The target is the 3-oxoacyl-[acyl-carrier-protein] reductase FabG from an Oscillospiraceae bacterium.

Target sequence: MIGLTRALAKELGPSGITVNCVAPGVIATDMLTGLDGAALEALREETPLGRLGAPADVAGCIAFLASEAAAFLTGQVLGPNGGLVI

Starting binder: SSEIKRIAELLAELAERVALKAQKLGVRLRPGVFSSEDGGGEVEPPSEDEVLLVINFRKPYSDEELEKVKERIEEVMERL

Structure prediction before any mutation:
Amino acid sequence: MIGLTRALAKELGPSGITVNCVAPGVIATDMLTGLDGAALEALREETPLGRLGAPADVAGCIAFLASEAAAFLTGQVLGPNGGLVI
Amino acid sequence: SSEIKRIAELLAELAERVALKAQKLGVRLRPGVFSSEDGGGEVEPPSEDEVLLVINFRKPYSDEELEKVKERIEEVMERL
Repeated sequence: MIGLTRALAKELGPSGITVNCVAPGVIATDMLTGLDGAALEALREETPLGRLGAPADVAGCIAFLASEAAAFLTGQVLGPNGGLVI
Repeated sequence: SSEIKRIAELLAELAERVALKAQKLGVRLRPGVFSSEDGGGEVEPPSEDEVLLVINFRKPYSDEELEKVKERIEEVMERL
């Protein structure tokens, strides 16, 4: 995935197009809301920020990458994961 | 304008082809295409273990530039 993002960024950069990727960690979605309490607590305990991600955490990253503040970022992968990496 | 909309549509097609390649690598990819006018507006949150591809076109284009950009996107799609 990282290689594909970088390749597209190189191909499209001269056309004024940025290409980035958001790879979220564990996000509390409809799928995960069905997990039992022990599984959810284990995920929270393993997350350095002490919580699961929310949809807003991911939306904020996408909004930033789409904004003018990120105009010089291309070929990048952001991982809003609370420090829970794998 | 309708030409900017066409660029966004071409990028959406490109992103779909990228999603197919990502799927072969075991990655669920949801594309998002944005213009500078969108300003990072609201985005639907991921519903599954999705990786999100964020493509943004950053500058206004003249009619001449739009045609070149369209050709470039099409060339990239052909190599996917």

Every structure and binding outcome here is computed, not measured.

Problem: Binder L29 rests on target M1, and strand residue V51 on target C21 and A23. Loop residue R58 hydrogen-bonds to target G16, T18 and the L65–S67 backbone. Is L29→R + V51→A + R58→F a predicted upgrade or downgrade?

Solution: A downgrade. R29 only grazes M1, A51 trades its partners for M1, and F58 packs without hydrogen bonding. Any of these losses could be responsible.

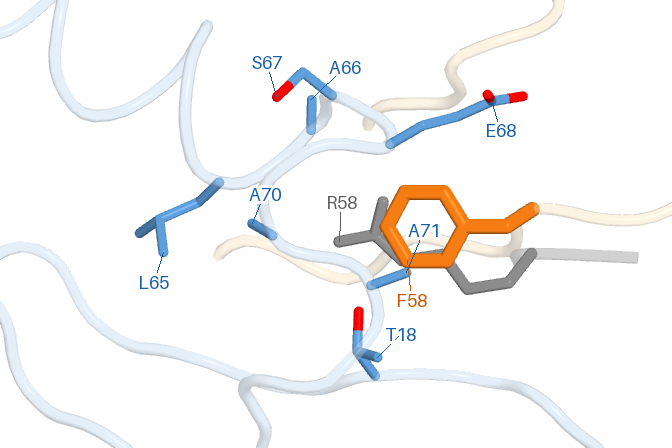
R58→F near target T18 and L65–E68, with the old side chain gray, the new one orange and the target blue. Throughout, dashed lines are the polar contacts of just the one model drawn; the text goes by what most predictions agree on, which may be fewer bonds.

Problem: Binder loop residue V43 touches target I62, and R72, on the second helix, forms a salt bridge with target E11. Should we expect V43→I + R72→K to boost binding?

Solution: No, expect essentially no change. I43 keeps I62, while K72 packs on target E11 and L12 and hydrogen-bonds to S15, perhaps offsetting the lost bridge.

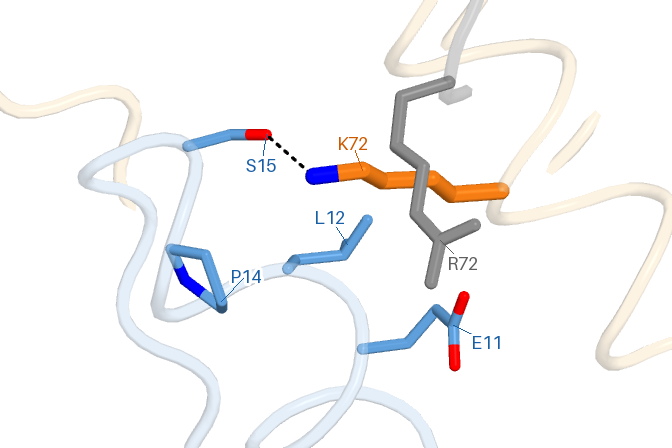
R72→K beside target E11, L12 and S15.

Problem: Binder L14, on the first helix, has no steady target contact; strand residue I55 packs on target V19. Should L14→Q + I55→T be considered a predicted downgrade from the incumbent, the best design so far?

Solution: Yes, a large one. Q14 reaches target L8, but T55 only brushes I17–V19. Both substitutions make greasy side chains polar, which may weaken the interface or the binder's core.

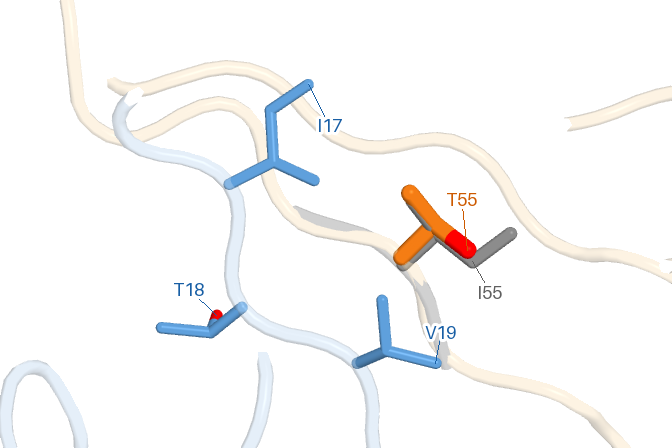
I55→T beside target I17, T18 and V19.

Problem: Binder V18 touches target L4, and F34 covers target I62 and A66. Binder V51 and L53 lie against the target strand at V19, C21 and A23. Would V18→I + F34→E + V51→E + L53→E improve modelled binding?

Solution: Probably not; it looks far worse, with no reliable pose. Burying glutamates against nonpolar surfaces likely costs too much lost hydration.

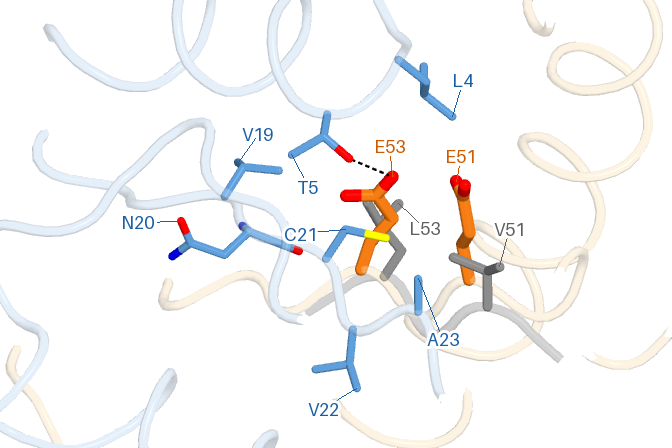
L53→E and V51→E near target V19, C21 and A23.

Problem: Binder loop residue E50 skims target P24, and R72 pairs with target E11. Is predicted binding improved by E50→F + R72→V?

Solution: It appears not; it worsens. F50 gains no grip, and V72 hardly reaches target E11, L12 or S15. A short, uncharged valine probably suits this spot poorly.

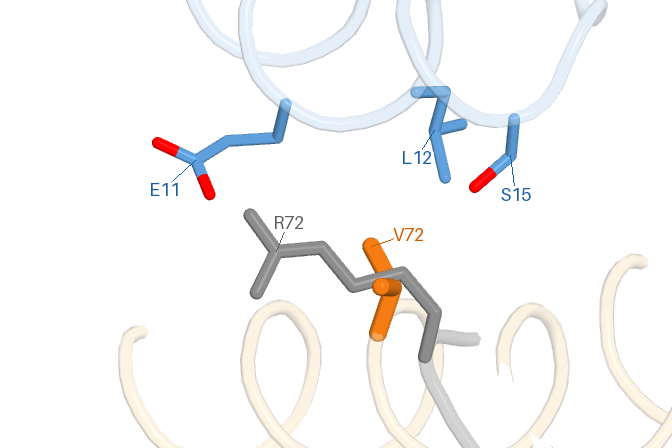
R72→V beside target E11, L12 and S15.

Problem: Binder L11, on the first helix, has no steady target contact, E50 skims target P24, and R72 bridges to target E11. Is L11→P + E50→Q + R72→Q predicted to bind more strongly or weakly than the incumbent?

Solution: More weakly. Q72 hydrogen-bonds to target S15 and the E11 backbone but cannot form a salt bridge. Proline may also distort the first helix, and binder V18 loses target L4.

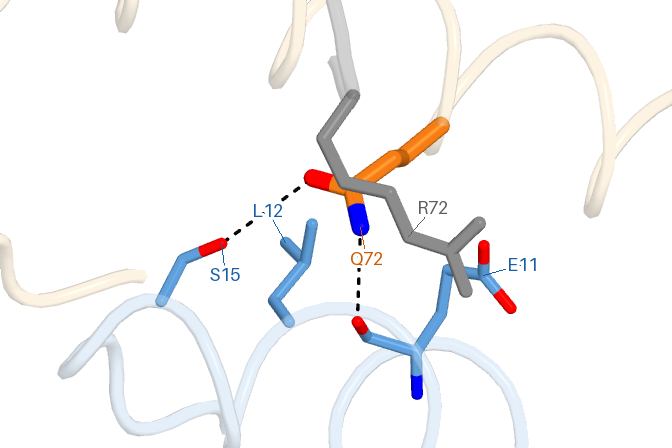
R72→Q near target E11, L12 and S15.

Problem: Binder L11 and L14 lack steady target contacts, A22 grazes target M1, and R58 hydrogen-bonds around target T18 and L65–S67. Is L11→M + L14→H + A22→Q + R58→V a computed upgrade or downgrade?

Solution: A steep downgrade, with no dependable pose. Reworking the first helix may disturb the fold, but its effect cannot be separated from that of V58.

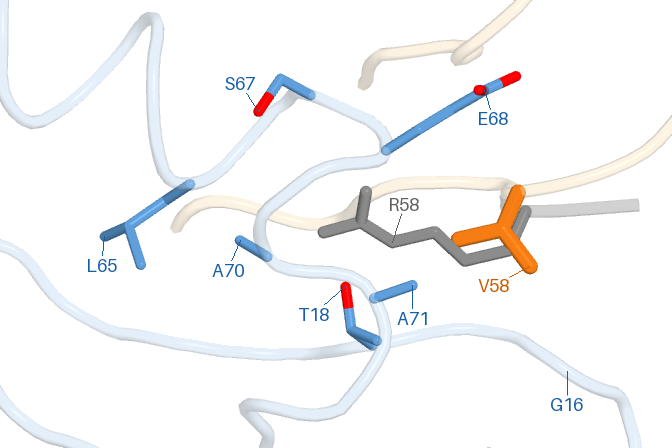
R58→V near target G16, T18 and L65.

Problem: Binder loop residue E44 has no steady target contact. On the strand, L53 touches target V19, while V54 touches target L65 and pairs with the N20 backbone. Should we expect E44→P + L53→M + V54→I to boost binding?

Solution: Yes, a boost is likely, and this design becomes the incumbent. M53 spans target L8, V19 and C21, while I54 keeps the pairing and adds A66. Fuller nonpolar packing on both faces of the strand plausibly helps, and P44 may stiffen its loop.

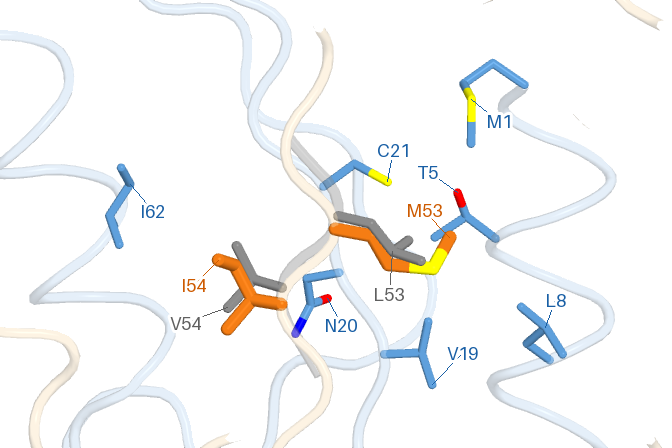
V54→I and L53→M among target L8, V19, C21 and I62.

Problem: Binder V18 now packs on target L4 and L8, I55 brushes target I17 and T18, and loop residue Y61 hydrogen-bonds to the target S15 backbone. Should V18→L + I55→D + Y61→F count as a predicted downgrade?

Solution: Yes, a severe one. L18 keeps only L8, F61 loses the hydrogen bond, and D55 puts a charge near target V19. As with threonine earlier, polarity at binder position 55 is a suspect.

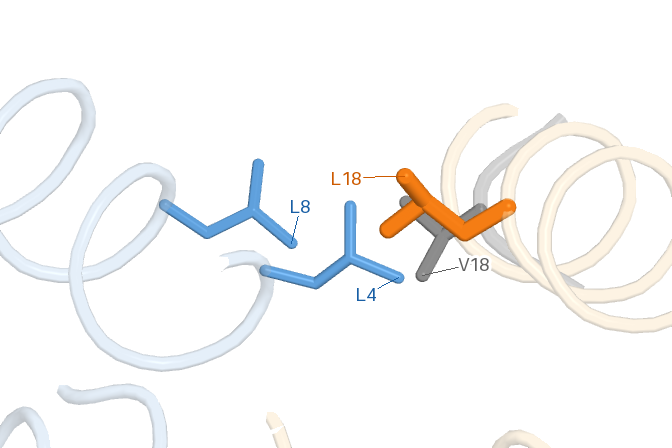
V18→L beside target L4 and L8.

Problem: Binder L29 touches target M1, R58 hydrogen-bonds to target G16, T18, L65 and S67, and Y61 to target S15. Would L29→F + R58→A + Y61→Q improve modelled binding?

Solution: Probably not; it looks worse. F29 adds target L4, but A58 only grazes G16 and Q61 loses steady contact. Stripping both loop positions together may outweigh the gain.

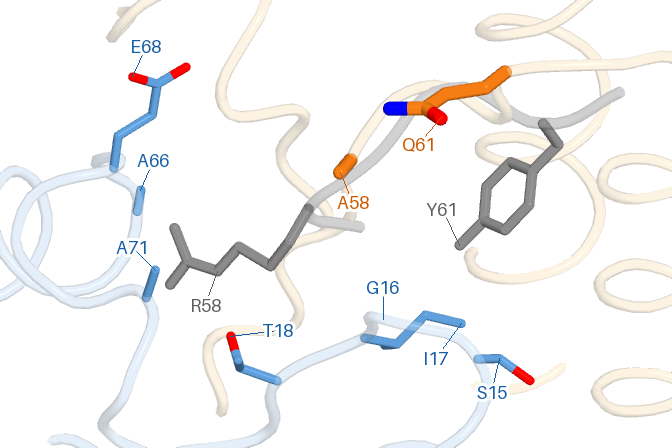
R58→A and Y61→Q near target S15, G16 and T18.

Problem: Binder E9, on the first helix, has no steady target contact, while R58 holds its hydrogen bonds around target T18. Is predicted binding improved by E9→R + R58→S?

Solution: It appears so, and both substitutions carry forward. R9 makes no steady contact, S58 merely skims target G16 and E68, and binder I73 gains target I17. The contacts do not explain the improvement, but R58 is evidently dispensable, so its loss alone need not explain the earlier declines.

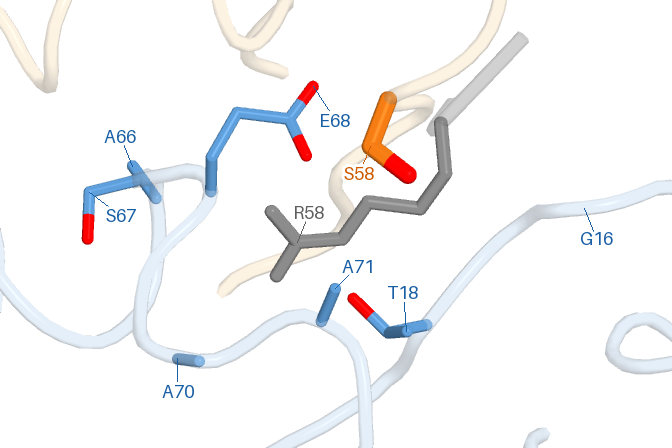
R58→S near target G16, T18 and E68.

Problem: Binder A22 grazes target L4, L29 packs on target M1, and loop residue P45 on target P55. Is A22→H + L29→I + P45→R predicted to bind more strongly or weakly than the incumbent?

Solution: Much more weakly, and the pose shifts. I29 keeps M1, but neither H22 nor R45 holds a target contact. A bulkier position 22 or a loop loosened by losing proline could be the cause.

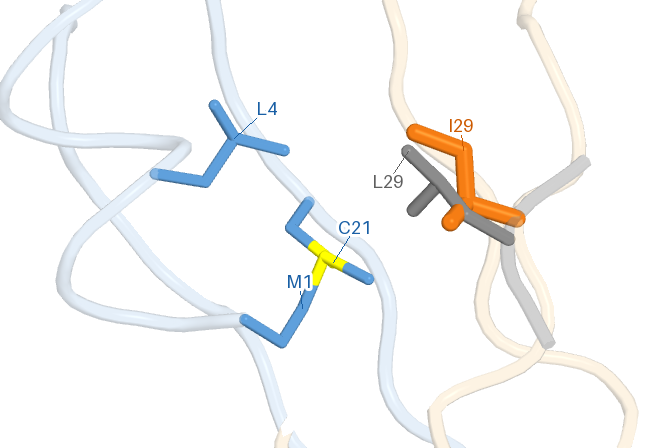
L29→I near target M1, L4 and C21.

Problem: Binder M53 sits among target L8, V19 and C21, and V69, on the second helix, touches target S15. Is M53→R + V69→F a computed upgrade or downgrade?

Solution: A large downgrade, without a trustworthy pose. Arginine, like glutamate before it, probably brings charge into a nonpolar pocket, though F69 may also crowd its neighbours.

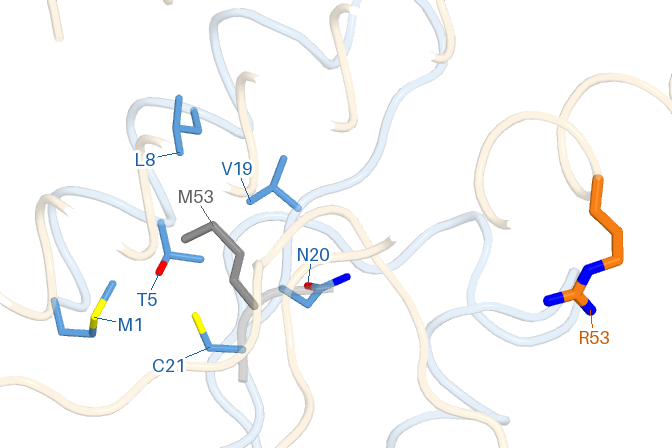
M53→R, laid onto the incumbent's pose, near target L8, V19 and C21.

Problem: Binder strand residue S35 grazes target A66, V43 touches target I62, Y61 hydrogen-bonds to target S15, and helix residue E78 has no steady target contact. Should we expect S35→T + V43→Q + Y61→L + E78→R to boost binding?

Solution: Yes, a boost is likely, giving a new incumbent. Q43 keeps I62, L61 only brushes S15, and T35 and R78 make no steady contact. The contacts leave the gain unexplained, though Y61's hydrogen bond appears optional.

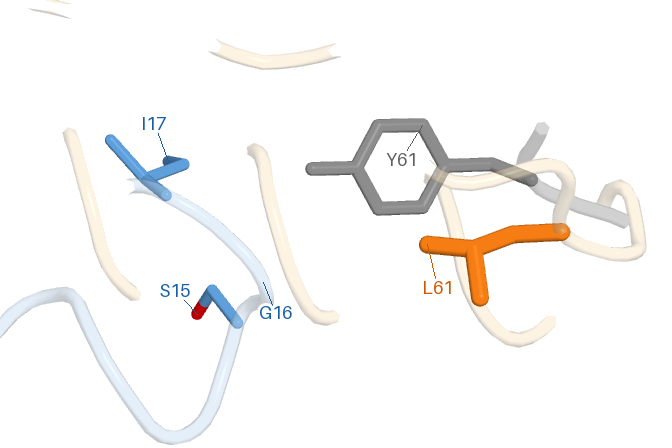
Y61→L beside target S15, G16 and I17.

Problem: Binder A22 skims target L4, and R72 now hydrogen-bonds to the target E11 backbone. Should A22→R + R72→Q be considered a predicted downgrade?

Solution: Yes, a large one, with no reliable pose. Every design that enlarges position 22 or removes the charge at 72 fares worse, so either substitution could contribute.

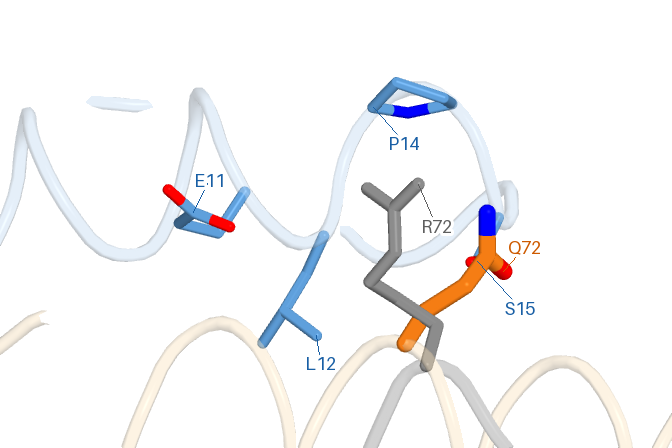
R72→Q, laid onto the incumbent's pose, near target E11, L12 and S15.

Problem: Binder loop residue E48 has no steady target contact, and strand residue F57 packs on target I17. Would E48→L + F57→S improve modelled binding?

Solution: Probably not; it looks far worse, and no convincing pose emerges. Serine likely cannot replace the ring's cover over I17, though L48 may share the blame.

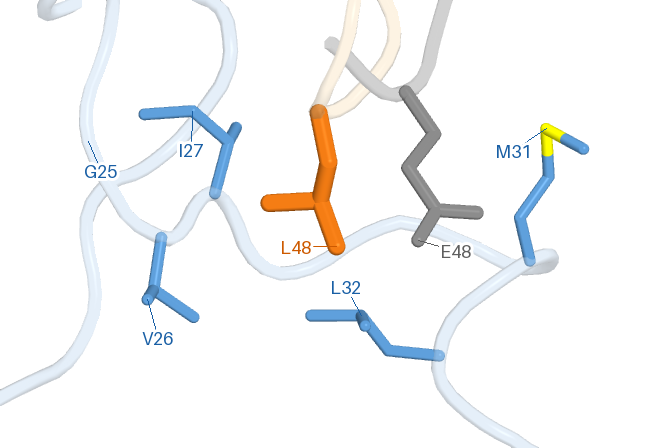
E48→L near target I27, M31 and L32.

The best design combines E9→R + S35→T + V43→Q + E44→P + L53→M + V54→I + R58→S + Y61→L + E78→R. It has a confidently modelled interface and is predicted to bind far better than the start.

Final binder: SSEIKRIARLLAELAERVALKAQKLGVRLRPGVFTSEDGGGEQPPPSEDEVLMIINFSKPLSDEELEKVKERIEEVMRRL

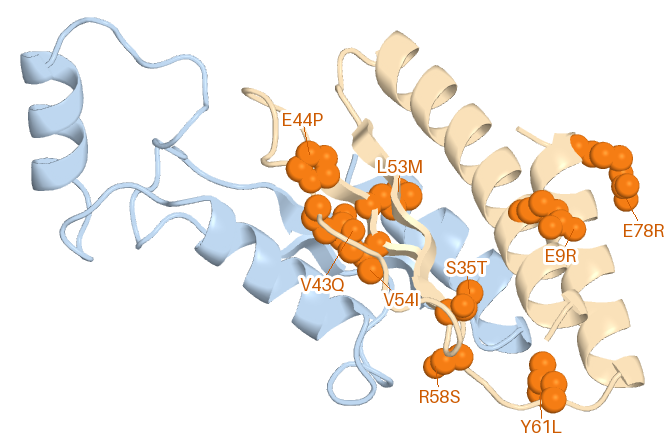
The final complex, with the target pale blue, the binder pale orange and the substituted side chains as orange spheres.

The predictions favor a binder that extends the target's strand, with binder L52, I54 and N56 pairing through the backbone with target V22, N20 and T18. They favor nonpolar side chains on both faces. On one, binder V51, M53, I55 and F57 cover target C21, L8, V19 and I17, while binder V18 and L29 meet target L4 and M1. On the other, binder F34, L52 and I54 cover the target helix at I62, L65 and A66.

At the rim, the better designs keep a long, positive side chain at binder position 72 near target E11, which also forms a salt bridge with binder R79. Binder positions 58 and 61 can give up their hydrogen bonds, as serine and leucine do.

The predictions argue against charge at binder positions 34, 51 and 53, polarity at 14, 55 and 57, bulk at 22, and proline within the first helix. Because every substitution comes with others, these preferences are inferences, strongest where several designs agree.